Side-chain swaps in a minibinder against a Rhodococcus transcriptional regulator

The target was a transcriptional regulator from an unclassified Rhodococcus, possibly a single domain of it.

Target sequence: MKADFFKTLGHPARIRILELLSEREHAVSEMLPEVGIEPANLSQQLSILRRAGLVAARREGLSVSYALTSPRIADLLTTARTILTGMVAGQAEMLVDDAAAAESIAATAMVAEQ

Starting binder sequence: GAEEIERYFKQLRADVPRKLERLFRLVLRRHPGLSEEEKRAVRSTVDLLEPIIEYWINVLEAEAYRAQ

Backbone model:
Amino acid sequence: MKADFFKTLGHPARIRILELLSEREHAVSEMLPEVGIEPANLSQQLSILRRAGLVAARREGLSVSYALTSPRIADLLTTARTILTGMVAGQAEMLVDDAAAAESIAATAMVAEQ
Amino acid sequence: GAEEIERYFKQLRADVPRKLERLFRLVLRRHPGLSEEEKRAVRSTVDLLEPIIEYWINVLEAEAYRAQ
């Protein structure tokens, strides 16, 4: 399970999908232009994420929408962006950003354990 | 130019492992009572950040090339 999770996150298209879904639920038609891959490939990536338990599909009439299965996934993506922003922004803000990032990492890890 | 962009992002990518290891140690320092299971969860969480940060670095690099 842990190894499958790492493998699932190591693909650029899957990270982009998770990024979109961290903001809100998306229909497949909404994701297609944002991810920028072929429709069959998008379907394959969504299937991989769904089988890994990271996203859930909801059928609504003729359309299918996806949402994240846990806010923890969105928290991880936000933490990664915060870390990168701090690395780019420079040294003085880096110390404050590090403390915030450490608390976010701890919170994410502890929720997973409990 | 393009050579400066390439050099900047090469250095930024090289800094990622050191940054993540520093953050791991900082979590442990700020939370000294963690069990071994909790420390493993922290390590796993930190390890998951690397590919996500690499994704965002690739995005930023692409934007930098378009902006020059």
């Amino acid at each position: 399970m842990k190894a499958d999770f790492f493998k699932t996150l190591g693909h650029p298209a899957r990270i982009r999908i998770l990024e979109l879904l961290s903001e809100r639920e998306h229909a497949v038609s909404e994701m297609l232009p944002e991810v920028g891959i072929e429709p069959a490939n998008l379907s394959q990536q969504l299937s991989i994420l769904r089988r890994a338990g990271l996203v859930a599909a909801r059928r609504e009439g003729l359309s299918v929408s996806y949402a994240l299965t846990s806010p923890r996934i969105a928290d991880l993506l936000t933490t990664a962006r915060t870390i990168l922003t701090g690395m780019v922004a420079g040294q003085a803000e880096m110390l404050v950003d590090d403390a915030a990032a450490a608390e976010s990492i701890a919170a994410t890890a502890m929720v997973a354990e409990q | 130019g393009a050579e400066e962009i390439e050099r900047y992002f090469k250095q930024l990518r090289a800094d990622v492992p050191r940054k993540l290891e520093r953050l791991f140690r900082l979590v442990l320092r700020r939370h000294p009572g963690l069990s071994e299971e909790e420390k493993r969860a922290v390590r796993s969480t930190v390890d998951l950040l690397e590919p996500i940060i690499e994704y965002w670095i690739n995005v930023l690099e692409a934007e930098a090339y378009r902006a020059q």

All structures and binding effects described here are computed predictions, not experimental findings.

The first mutant, E38N, was predicted to do nothing to binding. Glutamate and asparagine at this site in the binder's second helix both lay against target M110, so that contact apparently needed no negative charge. The starting design remained the parent sequence.

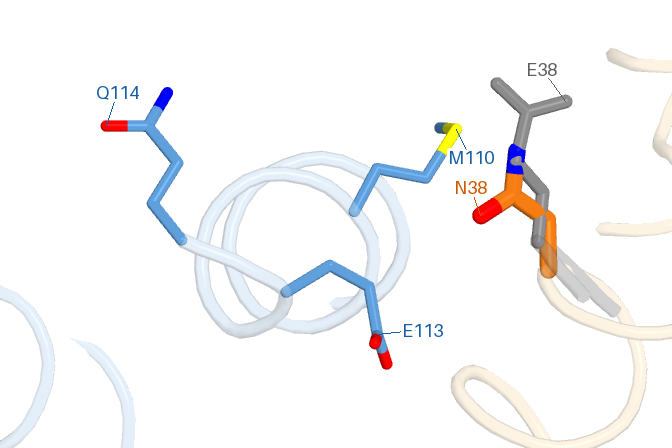
E38N beside target M110, E113 and Q114, with the old side chain in gray, the new one in orange and target residues in blue. Throughout, dashed lines are the polar contacts of just the one model drawn; the text follows the consensus of the predictions, so the two can differ.

In the D15M mutant, the binder's modelled hold on the target was unchanged. The aspartate in the first helix had only grazed target M87, whereas methionine settled against it. Binder L12 meanwhile lost contact with target L84, which may have offset the gain, and the swap was not kept.

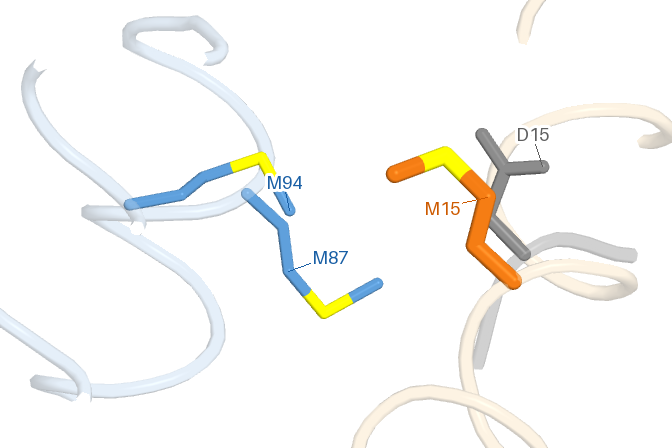
D15M with target M87 and M94.

E37L made no predicted difference to binding and was set aside. The glutamate, in the second helix, had sat close to the like charge of target E113. Leucine kept the contact and removed the charge, so any repulsion there seemed to cost little.

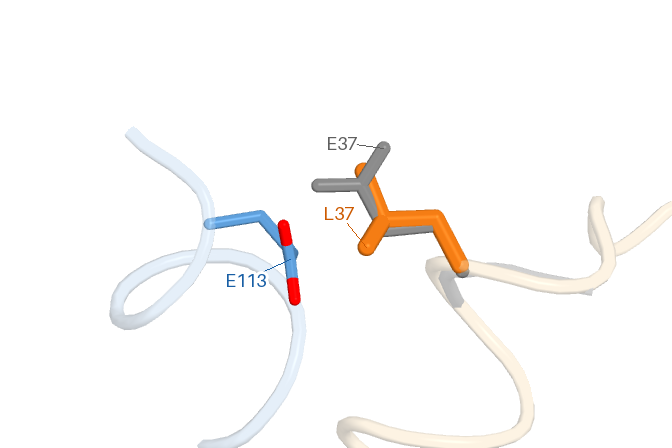
E37L with target E113.

Introducing L20V into the binder lowered its predicted affinity. The leucine in the first helix had only brushed target I83, but the shorter valine made no lasting target contact, and binder V16 also came away from target M87. Leucine may have supported the surrounding packing, and it generally suits a helix better than valine does. L20 stayed.

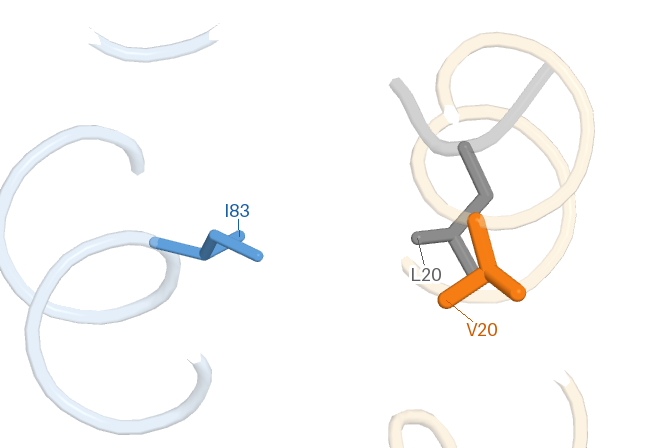
L20V with target I83.

Next came L48A, which was predicted to enhance binding. The leucine had reached from the second helix to target F5, F6, L9 and L76, and alanine kept only F6. Farther along the helix, however, binder Y55 gained a hydrogen bond to target E19. Giving up hydrophobic contact is usually costly, so the smaller side chain may have let the helix seat more comfortably. The L48A mutant became the parent sequence.

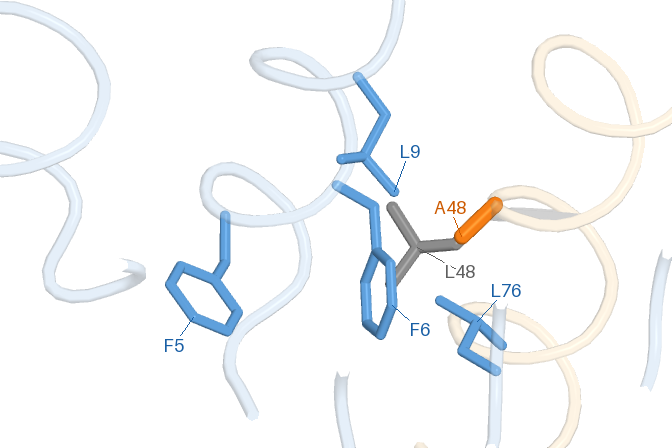
L48A with target F5, F6, L9 and L76.

With Y55T, the binder's computed grip stayed about the same. Threonine kept tyrosine's contacts with target P12 and I15 but lost the hydrogen bond to E19. Binder I52 and W56 picked up target I15 and binder A48 reached target L76, while binder L12 left target L84. These shifts may have balanced out, and the parent sequence kept Y55.

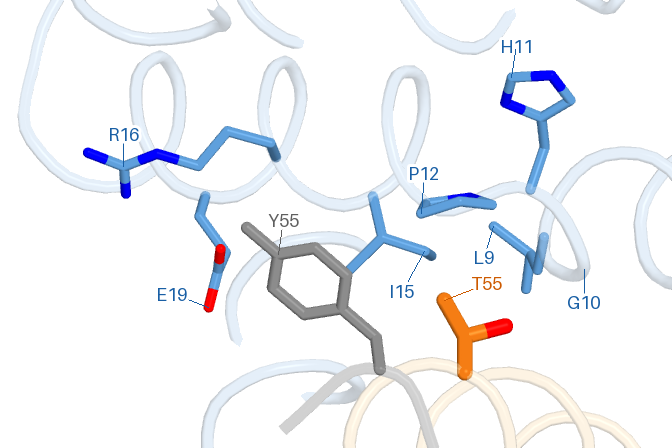
Y55T with nearby target residues, including P12, I15, R16 and E19.

E37R left predicted binding where it was and was not adopted. Arginine lay against target E113 and offered it an opposite charge, but no salt bridge appeared. Acidic, hydrophobic and basic side chains had now all fared alike at this position.

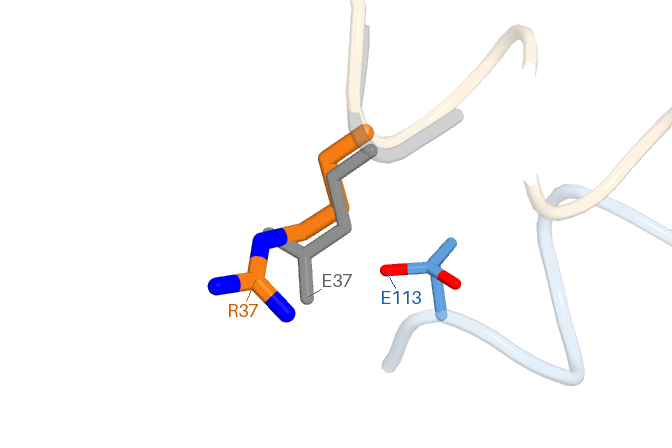
E37R with target E113.

Putting T45W into the binder preserved its expected affinity. The threonine in the second helix had touched target I105 and T108, and tryptophan added M1, F5, L76, A109 and A112. Elsewhere, binder K19 gained target M94, binder L23 traded target I83 and D98 for A102, and binder E38 lost target M110. The large ring seemed to redistribute the packing without improving it, so T45 stayed.

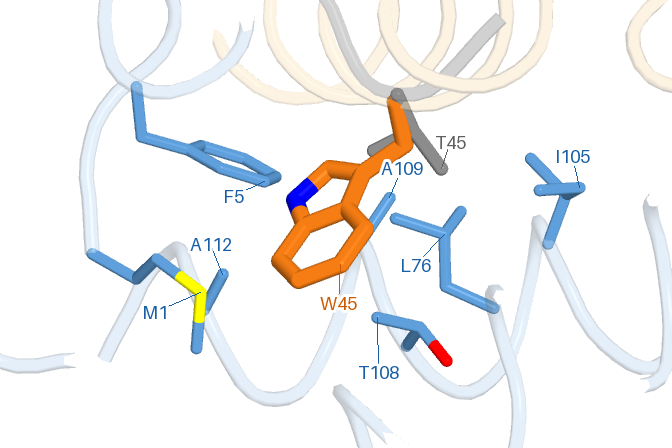
T45W with target M1, F5, L76, I105, T108, A109 and A112.

For Y55L, the prediction was reduced binding. Leucine lost tyrosine's contacts with target P12, I15 and E19 and found no stable replacement. The pose shifted too: binder P51 and I52 left target L9 and binder L12 left target L84, although binder W56 gained target I15 and L84 and binder V59 gained target P12. Since threonine had been tolerated, the missing hydrogen bond alone was an unlikely cause. Losing this position's seat on target P12 and I15 fitted the results better. The swap was dropped.

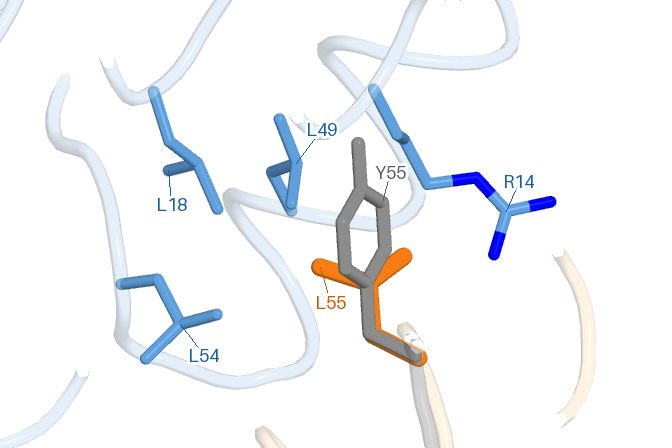
Y55L, with the old binder laid onto the new pose and target R14, L18, L49 and L54 drawn.

In the L60I mutant, the modelled hold was unchanged. Leucine, late in the second helix, had rested on target L84, which isoleucine only skimmed. That contact could apparently loosen at little cost, and the parent sequence stood.

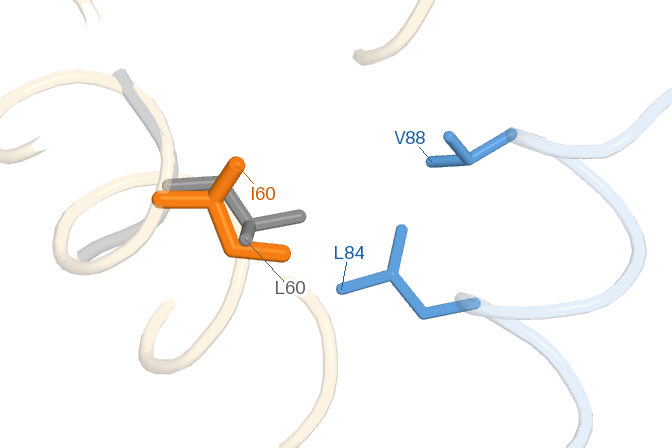
L60I with target L84 and V88.

A41G had no appreciable effect on predicted binding and was not retained. Removing the methyl group from this second-helix site left only a glancing contact with target A109, suggesting that the alanine's packing there had contributed little.

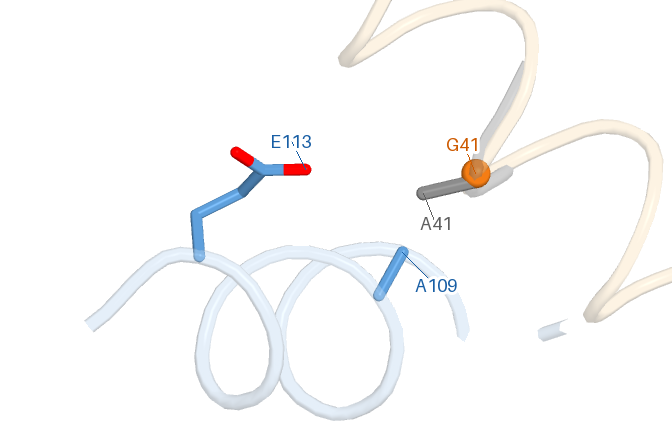
A41G with target A109 and E113.

Introducing L49R sharply lowered the predicted affinity. The leucine, in the middle of the second helix, had nestled among target L76, T79, A80 and I105. The mutant could not be placed reliably on the target, so the arginine's contacts were unknown. The likely trouble was burying a long, charged side chain in a largely nonpolar pocket, and L49 was kept.

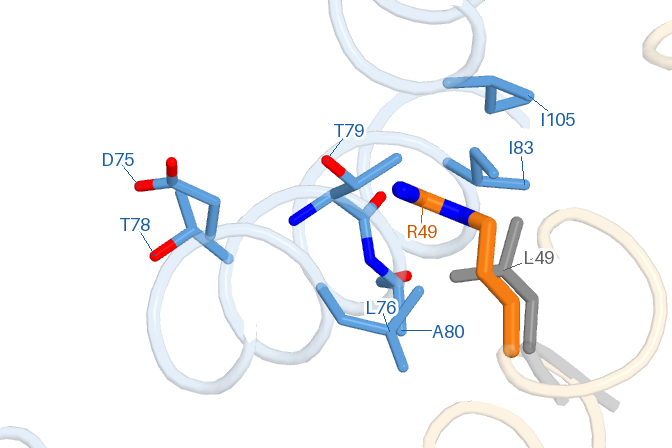
L49R laid onto the earlier design's pose, with target residues including L76, T79, A80, I83 and I105.

The call on I52Q was a predicted loss of binding strength. The isoleucine, a turn beyond binder L49, had contacted target L9, L76, L77 and A80. Glutamine lost L9, kept the others and formed a hydrogen bond to the backbone of target L77. That bond presumably did not repay the cost of stripping water from an amide in such greasy surroundings. The swap was discarded.

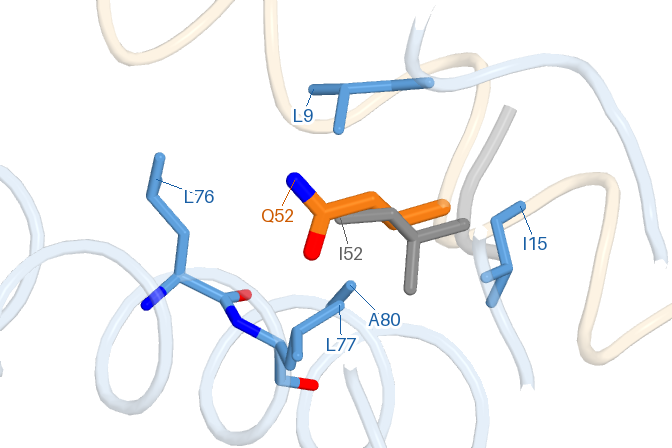
I52Q with target L9, I15, L76, L77 and A80.

In the W56Y mutant, the binder's predicted hold was stronger. Tryptophan in the second helix had simply lain against target E19 and R81, whereas tyrosine kept those contacts and hydrogen-bonded to both residues. Its hydroxyl can donate to a carboxylate and accept from an arginine, which plausibly suited this charged patch. Binder K19 also gained target M94, while binder I53 lost target L84. The parent sequence became L48A/W56Y.

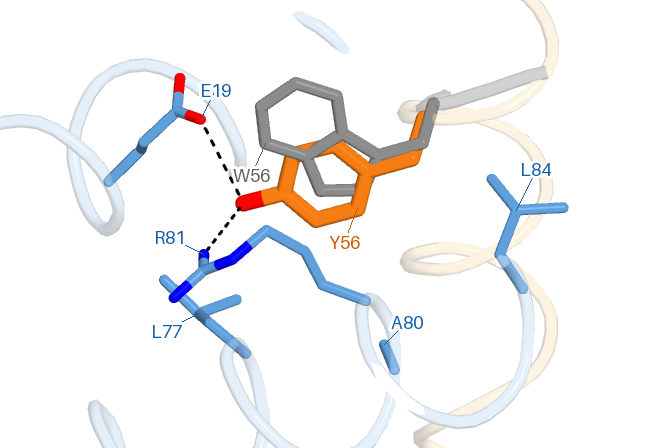
W56Y with target E19, L77, A80, R81 and L84.

T45V made no real difference to computed binding and was not carried forward. Valine kept target I105 and T108 and added F6 and A109, and binder S44 also met target F6. Against that, binder K19 lost target M94 and binder L23 lost target I105. As with tryptophan, extra contact here came with losses along the first helix.

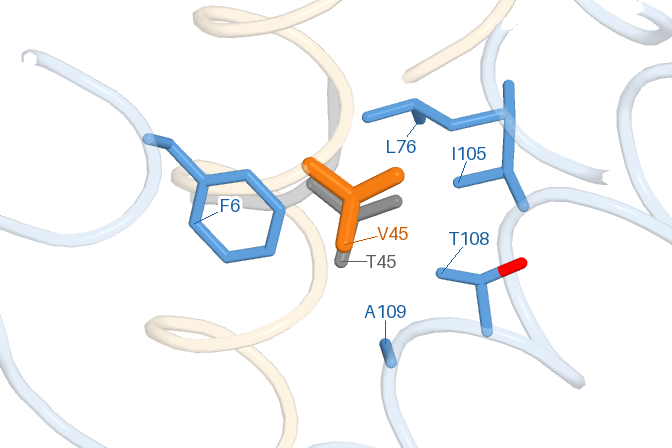
T45V with target F6, L76, I105, T108 and A109.

Bringing in S44D maintained the expected affinity. Serine in the second helix had scarcely reached target K2, and aspartate scarcely reached target F6, forming no salt bridge with the lysine. Binder L12 gained target V88 without evident benefit, and S44 stayed.

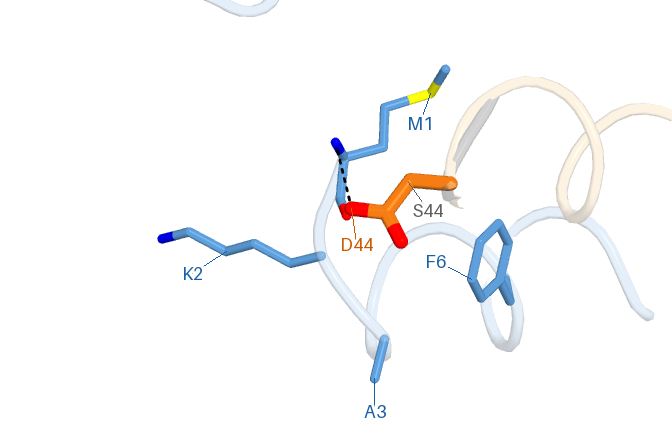
S44D with target M1, K2, A3 and F6.

D15N was predicted to leave binding as it was, and was passed over. Asparagine grazed target M87 just as aspartate had. Together with the methionine result, this suggested that neither charge nor closer packing mattered much here.

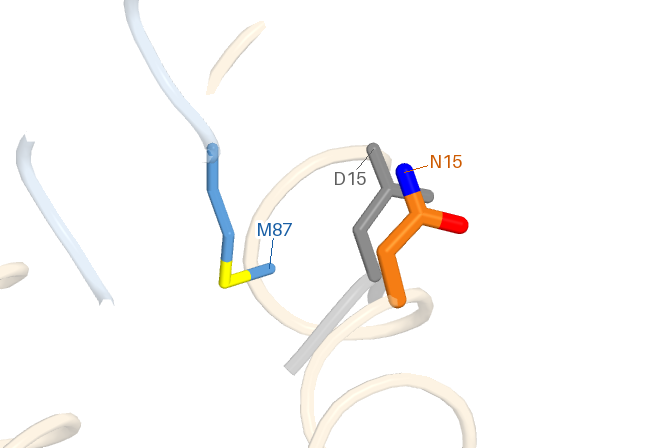
D15N with target M87.

In the K19R mutant, the modelled grip was about the same. Arginine in the first helix preserved lysine's salt bridge to target D98 and its contact with M87, but gave up target I83 and M94. Either basic side chain seemed adequate, and the parent sequence kept lysine.

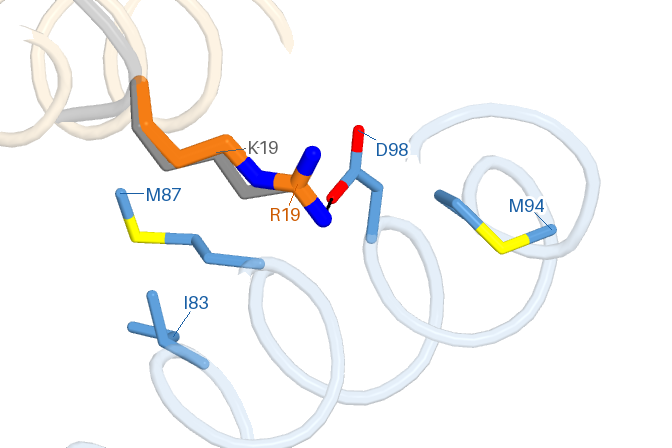
K19R with target I83, M87, M94 and D98.

The best design overall was L48A/W56Y, which had a confidently modelled interface and was predicted to bind far better than the starting design.

Final binder sequence: GAEEIERYFKQLRADVPRKLERLFRLVLRRHPGLSEEEKRAVRSTVDALEPIIEYYINVLEAEAYRAQ

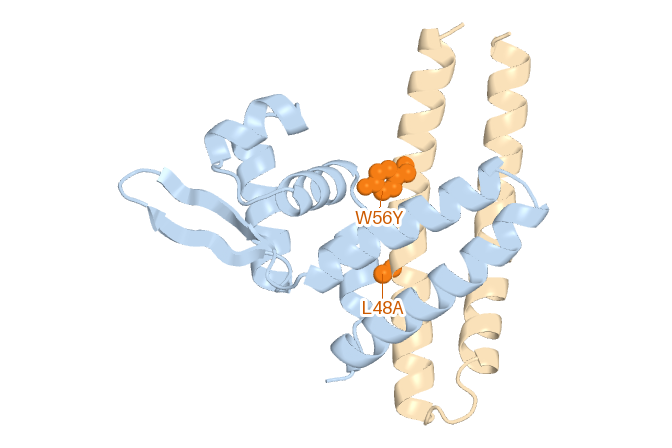
The whole final complex, with the target in pale blue, the binder in pale orange and the side chains changed by L48A/W56Y as orange spheres.

For this target, the predictions favored a hydrophobic center with well-matched polar groups at its edge. Binder L49 and I52 carried that center, covering the target surface around L76 and A80, and leucine was preferred to valine at binder position 20. Position 48 did better with a small alanine than with leucine, and position 56 with a tyrosine that could hydrogen-bond to target E19 and R81. Position 55 appeared to need a side chain that stayed on target P12 and I15, as tyrosine and threonine did.

Along the first helix, the best model also placed binder L23 and V27 against target I105, with salt bridges from binder K19 and R22 to target D98 and from binder R30 to target E103. Of these, only position 19 was varied, and it accepted either lysine or arginine. The swaps tried at binder positions 15, 37, 38, 41, 44, 45 and 60 changed little, even when they added contact. What the predictions argued against was valine at 20, leucine at 55, a polar amide at 52 and, above all, a charged arginine at 49.